# Fitting a nanobody to a bacterial carrier domain

A patch of exposed leucines and isoleucines, bordered by charged and polar side chains, poses a double problem. A binder has to shield the greasy part from water while giving the polar edge something to hydrogen-bond with. Here that patch lies on a mostly helical face of a bacterial carrier domain-containing protein, and the binder is a nanobody.

Target sequence: MLEKVRGIAADVLQVGTGEITPQSSTETIEGWDSLRHLSLILAFEQEFGVQFEPEDIDSMNSVERIVGVLEAKLDHRA

Starting nanobody: DVQLVESGGGSVQAGGSLRLSCAASGRTSSILLMAWFRQAPGKEREFVVAILLRNGYPSYADSVKGRFTISVDNAKDTVYLQMNSLKPEDTAVYYCAALSMPNVNNLDFFYWGLGTQVTVSS

In silico complex, binder last:
């Protein structure tokens, strides 16, 4: 899960995968602006086949938070 | 393809309000995100606000937070931008844009409207 999330985030945010850590966030990655944040949300919805609620999106402000939301949504589908 | 038509632009004095509309037509079921951008004379186009059509989640540029509100009517494939407390620096052509697919490089275009002029006088 984490490695796939890191790869997608690196591609959308246009940084190297090595620059993405679980602690990477909207405050630590310069290119993670408001528009790219929404693009990232859409990319995860498509890749994992999930739909995020507004409450989920509000909490998805770091890589580790994103992984947590994804794990919770996918556990109920697997 | 998607066509976008803006309306609601005009002239208003500082402190006033305007409401912009953007109606989407064509293959609207493929639209994932709609946004407003603006361009003042001699400046680069800048992001104002975007909204996810599926759940109505908005993301605002800092310069407009608390003053502008985006909303969507999914039944009409139309987004609205309520602009309150307008300032002369909000003067620009406002463009509606739509994204049908996320892309790694963001090089797959939003569809674009022709724009609507907003003028705020001091």
């Amino acid at each position: 899960m984490l490695e796939k999330v890191r790869g997608i985030a690196a591609d959308v945010l246009q940084v190297g995968t090595g620059e993405i850590t679980p602690q990477s966030s909207t405050e630590t990655i310069e290119g993670w602006d408001s528009l790219r944040h929404l693009s990232l949300i859409l990319a995860f919805e498509q890749e994992f086949g999930v739909q995020f609620e507004p409450e989920d999106i509000d909490s998805m402000n770091s890589v580790e938070r994103i992984v947590g939301v994804l794990e919770a949504k996918l556990d109920h589908r697997a | 393809d998607v066509q976008l038509v803006e309306s609601g632009g005009g002239s208003v004095q500082a402190g006033g309000s305007l409401r912009l509309s953007c109606a989407a037509s064509g293959r609207t079921s493929s639209i994932l995100l709609m946004a407003w951008f603006r361009q003042a004379p001699g400046k680069e186009r800048e992001f104002v606000v975007a909204i996810l059509l599926r759940n109505g989640y908005p993301s605002y540029a800092d310069s407009v937070k608390g003053r502008f509100t985006i909303s969507v009517d999914n039944a009409k494939d139309t987004v609205y931008l309520q602009m309150n407390s307008l300032k002369p620096e909000d003067t620009a052509v406002y463009y509606c844009a739509a994204l049908s697919m996320p892309n790694v490089n963001n090089l797959d275009f939003f569809y674009w409207g022709l724009g609507t002029q907003v003028t705020v006088s001091s």

Residues are numbered sequentially along each chain, not by an antibody scheme. All structures and outcomes here come from a prediction model, and real binding may differ. Each step makes an edit to the incumbent, the best design so far, and is compared with it.

## Step 1: Asn105Ile

Q: The binder's Asn105, in CDR3, has no lasting contact with the target. What does a hydrophobic isoleucine do here?

A: Predicted binding is essentially unchanged, and the edit is not kept. Ile105 rests against the target's Asp11 and Val12, while the binder's Asn55 leaves the target's Pro54. Gain and loss may cancel.

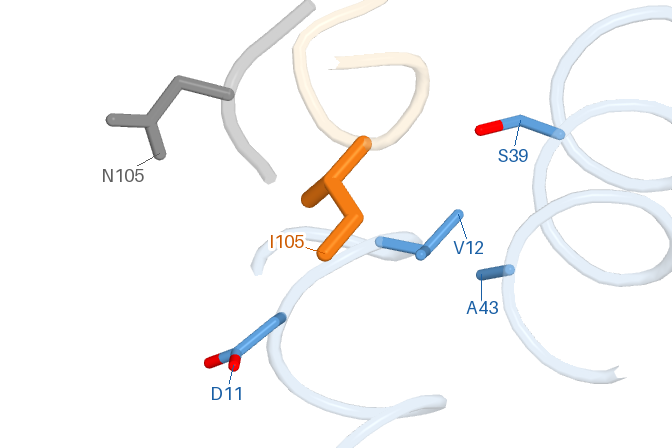
Asn105Ile near target Asp11, Val12, Ser39 and Ala43, with the old binder overlaid on the new pose, the old side chain gray, the new one orange and target residues blue. Dashes in these pictures mark polar contacts in a single prediction; the description keeps to bonds found in a majority of the models.

## Step 2: Ala50Val

Q: Ala50, in CDR2, just grazes the target's Leu35 and Leu38. How does the larger valine fare?

A: It scores below the incumbent. Val50 meets both leucines, and the binder's Ser59 gains a hydrogen bond to the target's Ser34, but binder residues Leu52 and Ser59 lose Leu38. The extra bulk probably displaces its neighbors.

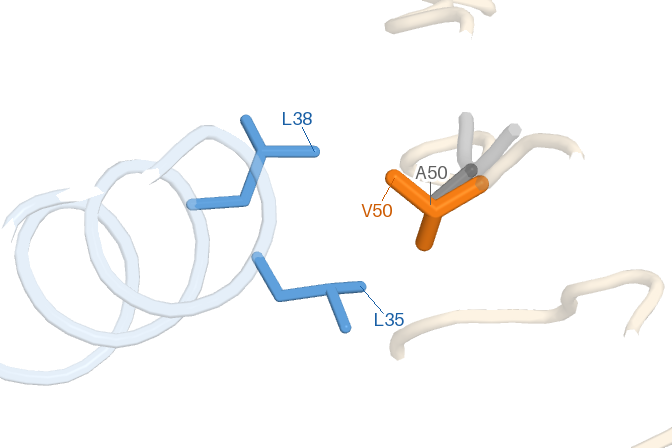
Ala50Val beside target Leu35 and Leu38.

## Step 3: Phe110Met

Q: Phe110, in CDR3, makes no consistent target contact. What happens when a flexible methionine replaces the ring?

A: Predicted binding is improved, and this design becomes the incumbent. Met110 only brushes the target's Leu35, but the binder's Leu33 and Phe37 now meet that leucine, and its Phe47 reaches the target's Ser34. Although the binder's Asn55 loses Pro54, the slimmer side chain seems to let Leu35 settle in better.

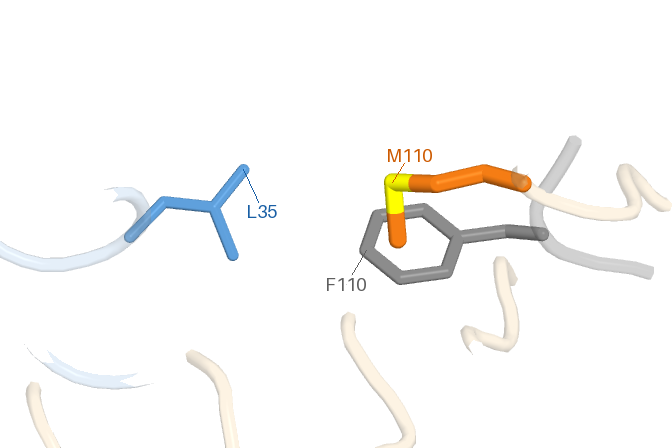
Phe110Met beside target Leu35.

## Step 4: Leu33Tyr

Q: Leu33, in CDR1, lies against the target's Leu35, Leu38 and Leu42. How does tyrosine compare?

A: The variant is far less likely to bind, by the model, which cannot place it reliably on the target. That leaves no contacts to interpret, but a rigid ring with a polar tip is plausibly too much for this tight, greasy spot.

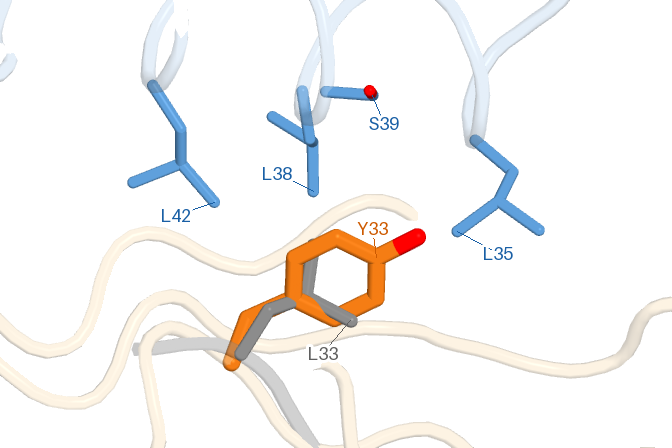
Leu33Tyr, with the variant overlaid on the earlier pose, among target Leu35, Leu38, Ser39 and Leu42.

## Step 5: Val104Leu

Q: Val104, in CDR3, touches the target's Leu42 and hydrogen-bonds through its backbone to Ser39. What does one more carbon do?

A: Predicted binding is reduced. Leu104 trades both contacts for the target's Gln46, and the binder's Asn105 loses a hydrogen bond that it makes to Asp11 in the incumbent. The larger side chain appears to shift the loop.

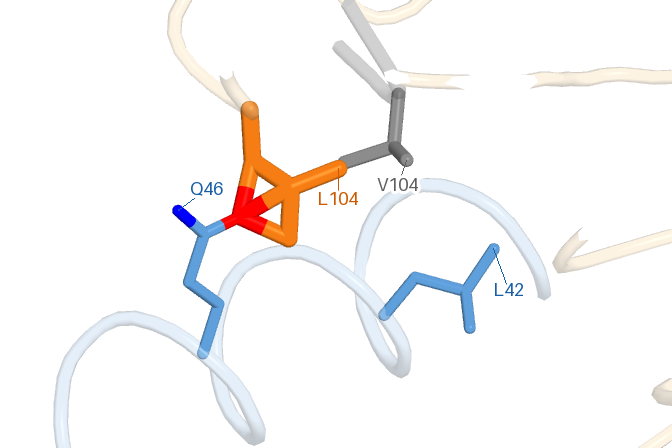
Val104Leu near target Leu42 and Gln46, with the old binder overlaid on the new pose.

## Step 6: Pro102Ser

Q: Pro102, in CDR3, skims the target's Gln46. What comes of a small, polar serine?

A: This is expected to be a weaker binder. Ser102 has no stable contact. The binder's Ser59 and Tyr60 gain hydrogen bonds to the target's Ser34, but its Leu33 loses Leu35 and its Asn105 loses Asp11. Proline restricts the backbone, so it may be holding CDR3 in shape.

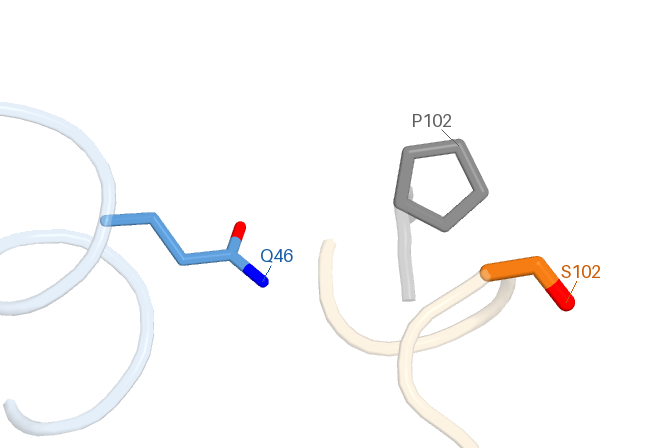
Pro102Ser near target Gln46.

## Step 7: Leu99Val

Q: Leu99, in CDR3, lightly touches the target's Ser39 and Leu42. What if it is shortened to valine?

A: The variant scores below the incumbent. Val99 falls out of contact, and the binder's Leu32 and Leu33 both lose the target's Leu42, despite new hydrogen bonds at Ser34. Leu99 probably supports the hydrophobic cluster around it.

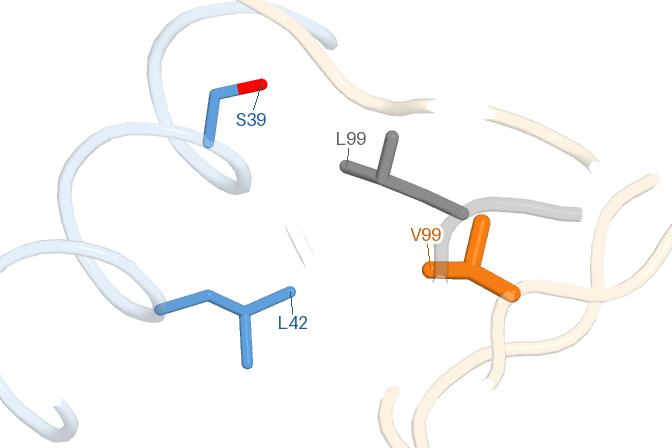
Leu99Val near target Ser39 and Leu42.

## Step 8: Leu32Phe

Q: Leu32, in CDR1, sits against the target's Leu42. How does an aromatic ring do in its place?

A: Predicted binding is sharply reduced. Phe32 keeps no regular contact, and the neighboring Leu33 comes away from the target's Leu35 and Leu42. Both side chains are hydrophobic, so shape is the likely problem.

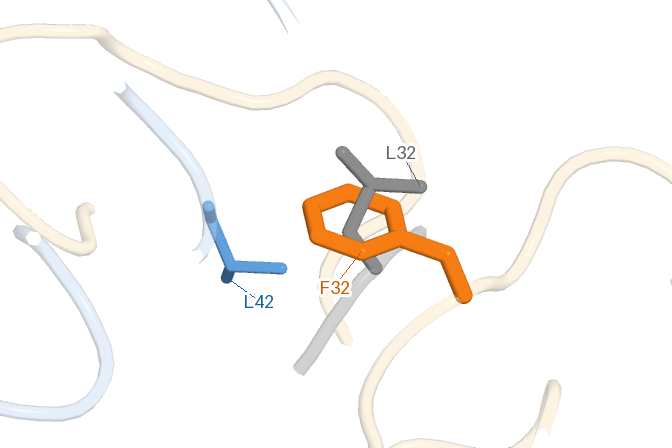
Leu32Phe near target Leu42.

## Step 9: Pro102Asp

Q: Back at Pro102, with its faint contact to the target's Gln46, what does a charged aspartate do?

A: The model rates it less likely to bind. Asp102 finds no partner. Other CDR3 residues gain contacts, but again the binder's Leu33 loses Leu35 and its Asn105 loses Asp11. The resemblance to serine points to the missing proline more than the added charge.

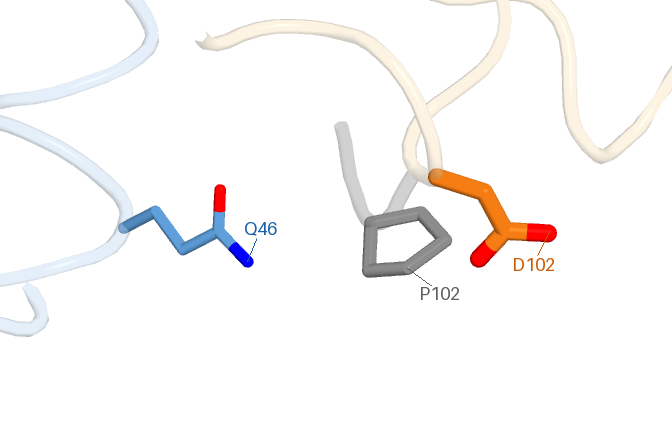
Pro102Asp near target Gln46.

## Step 10: Tyr57Leu

Q: Tyr57, in CDR2, spans the target's Leu38, Pro54, Ile57 and Asp58, and hydrogen-bonds to that aspartate. What happens with leucine?

A: A much weaker binder is expected. Leu57 retains only the target's Ile57, and the binder's Asn55 loses its hydrogen bond to the backbone of target Phe52. Tyrosine likely suits this boundary because it offers both a broad face and a polar tip.

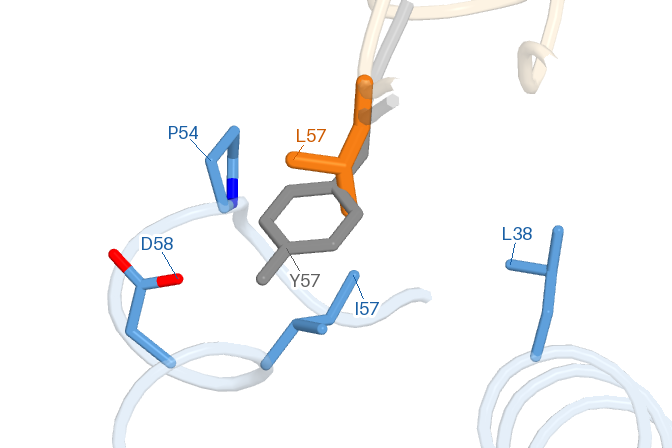
Tyr57Leu among target Leu38, Pro54, Ile57 and Asp58.

## Step 11: Val104Tyr

Q: Val104 touches the target's Leu42, with its backbone bonded to Ser39. How does tyrosine fare here?

A: It scores below the incumbent. Tyr104 gives up both contacts for the target's Ala43, and the bond between binder Asn105 and target Asp11 disappears. As with leucine, extra size seems to unseat the loop.

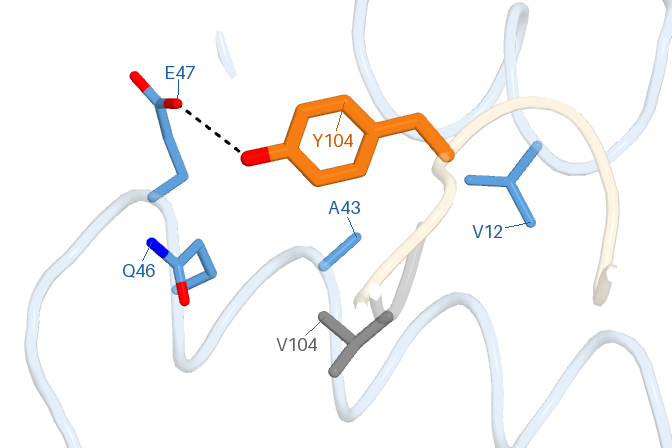
Val104Tyr near target Val12, Ala43, Gln46 and Glu47, with the old binder overlaid on the new pose.

## Step 12: Asn55Gln

Q: Asn55, in CDR2, hydrogen-bonds to the backbone of the target's Phe52. What changes when its amide sits one carbon farther out?

A: The variant is expected to be a stronger binder and becomes the incumbent, carrying Phe110Met along. Gln55 keeps the backbone bond, adds a hydrogen bond to the target's Glu45, and lies against Pro54 and Ile57. The binder's Arg54 also gains a salt bridge to Glu53. Longer reach apparently lets the same amide serve more of this edge.

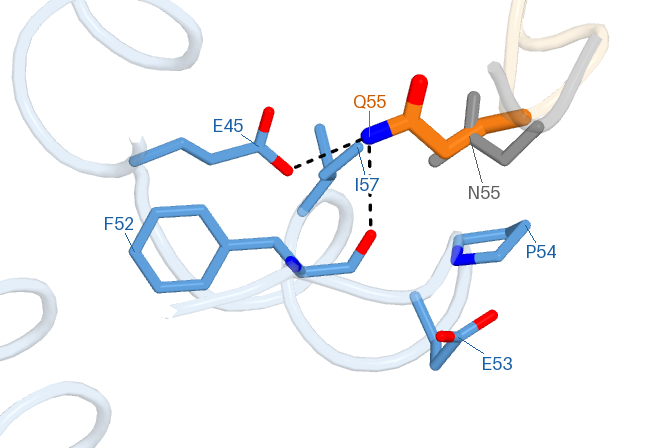
Asn55Gln among target Glu45, Phe52, Glu53, Pro54 and Ile57.

## Step 13: Leu107Asn

Q: Leu107, in CDR3, leans on the target's Leu35 and Arg36. What does a polar residue of similar size do?

A: Predicted binding is reduced. Asn107 drifts out of contact, and the binder's Val104 and Asn105 also lose their holds on the target. The leucine may be a hydrophobic anchor for this stretch of loop.

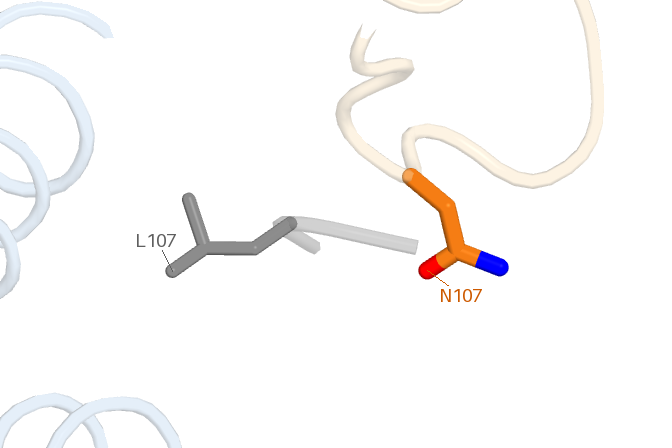
Close-up of Leu107Asn, with the old binder overlaid on the new pose and no target residue near enough to draw.

## Step 14: Ile51Gln

Q: Ile51, in CDR2, makes only glancing contact with the target's Leu38. How does glutamine compare?

A: It is less likely to bind, by the model. Gln51 loses that faint contact and nothing else changes at the interface, so the contacts do little to explain the result.

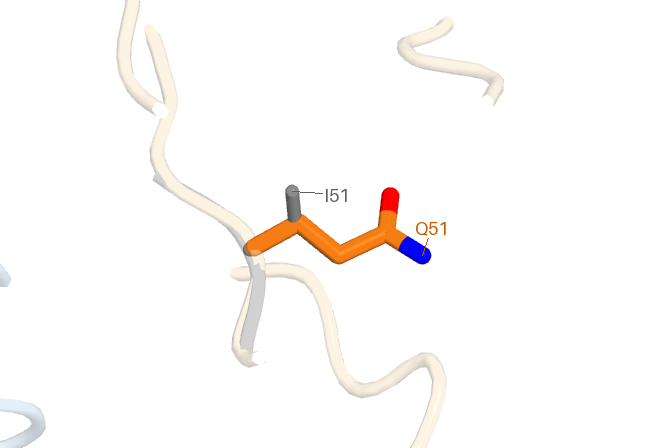
Close-up of Ile51Gln, with no target residue near enough to draw.

## Step 15: Asn106Tyr

Q: Asn106, in CDR3, just reaches the target's Ser39. What follows from a tyrosine here?

A: The design scores below the incumbent. Tyr106 gains a backbone hydrogen bond to Ser39, but the binder's Leu33 loses Leu35 and its Pro102 loses a backbone bond to Gln46. Contacts at the target's Ser34 also rearrange, suggesting that the ring disturbs the wider fit.

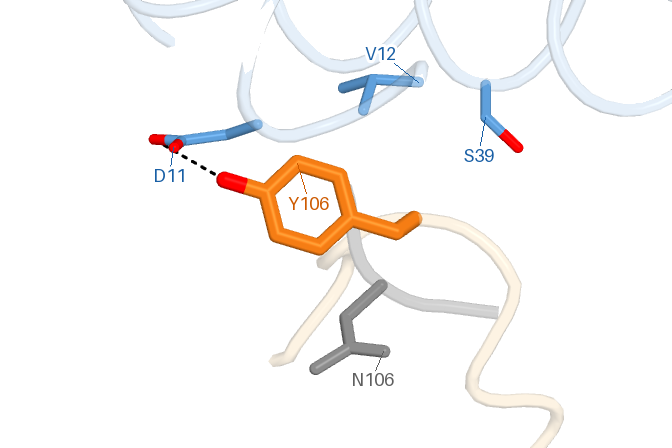
Asn106Tyr near target Asp11, Val12 and Ser39.

## Step 16: Leu52Met

Q: Leu52, in CDR2, rests on the target's Leu38 and Leu42. How does the longer, unbranched methionine do?

A: Predicted binding is greatly reduced. Met52 keeps both leucines and adds the target's Ile41 and Ile57. However, the binder's Leu33 loses Leu35, its Arg54 loses Glu53, and its Gln55 loses Pro54. Methionine may gain its reach at its neighbors' expense.

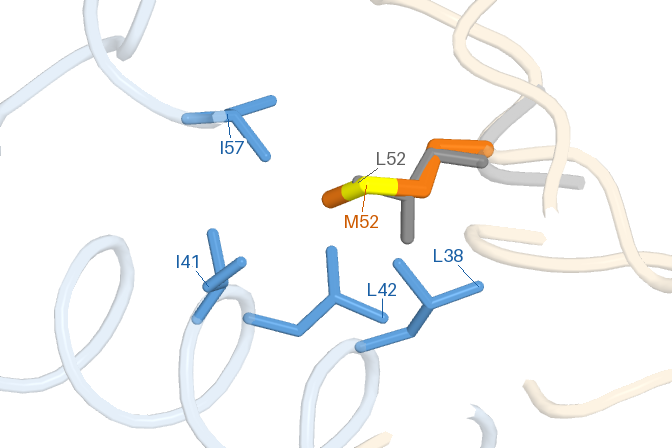
Leu52Met among target Leu38, Ile41, Leu42 and Ile57.

## What this target wants

The best design is Asn55Gln + Phe110Met. It scores far above the starting nanobody, and the model is confident of its interface.

Final nanobody: DVQLVESGGGSVQAGGSLRLSCAASGRTSSILLMAWFRQAPGKEREFVVAILLRQGYPSYADSVKGRFTISVDNAKDTVYLQMNSLKPEDTAVYYCAALSMPNVNNLDFMYWGLGTQVTVSS

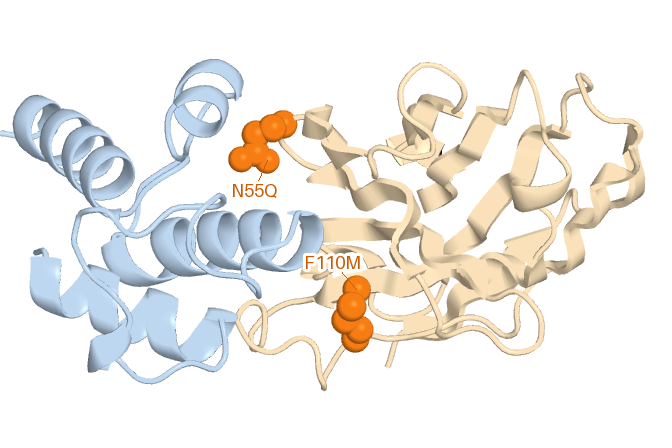
The final complex, with the target pale blue, the binder pale orange and the changed side chains as orange spheres.

The predictions favor a closely fitted hydrophobic cover for the target's Leu35, Leu38 and Leu42. The binder's Leu32, Leu33 and Leu52 form its center, while Phe37, Phe47, Leu107 and a flexible Met110 gather around Leu35.

At the edge, they favor polar groups with enough reach. The binder's Arg54 pairs with the target's Glu45 and Glu53, Gln55 bonds to Glu45 and the Phe52 backbone, and Tyr57 covers hydrophobic surface while bonding to Asp58. In CDR3, they prefer leucine at 99, proline at 102 and a compact valine at 104.

The edits to avoid, by these predictions, are rings at binder positions 32, 33 and 106, extra bulk at 50 and 104, methionine at 52, polar replacements at 51 and 107, and loss of the tyrosine at 57. A new contact is worth most when the surrounding interface stays in place.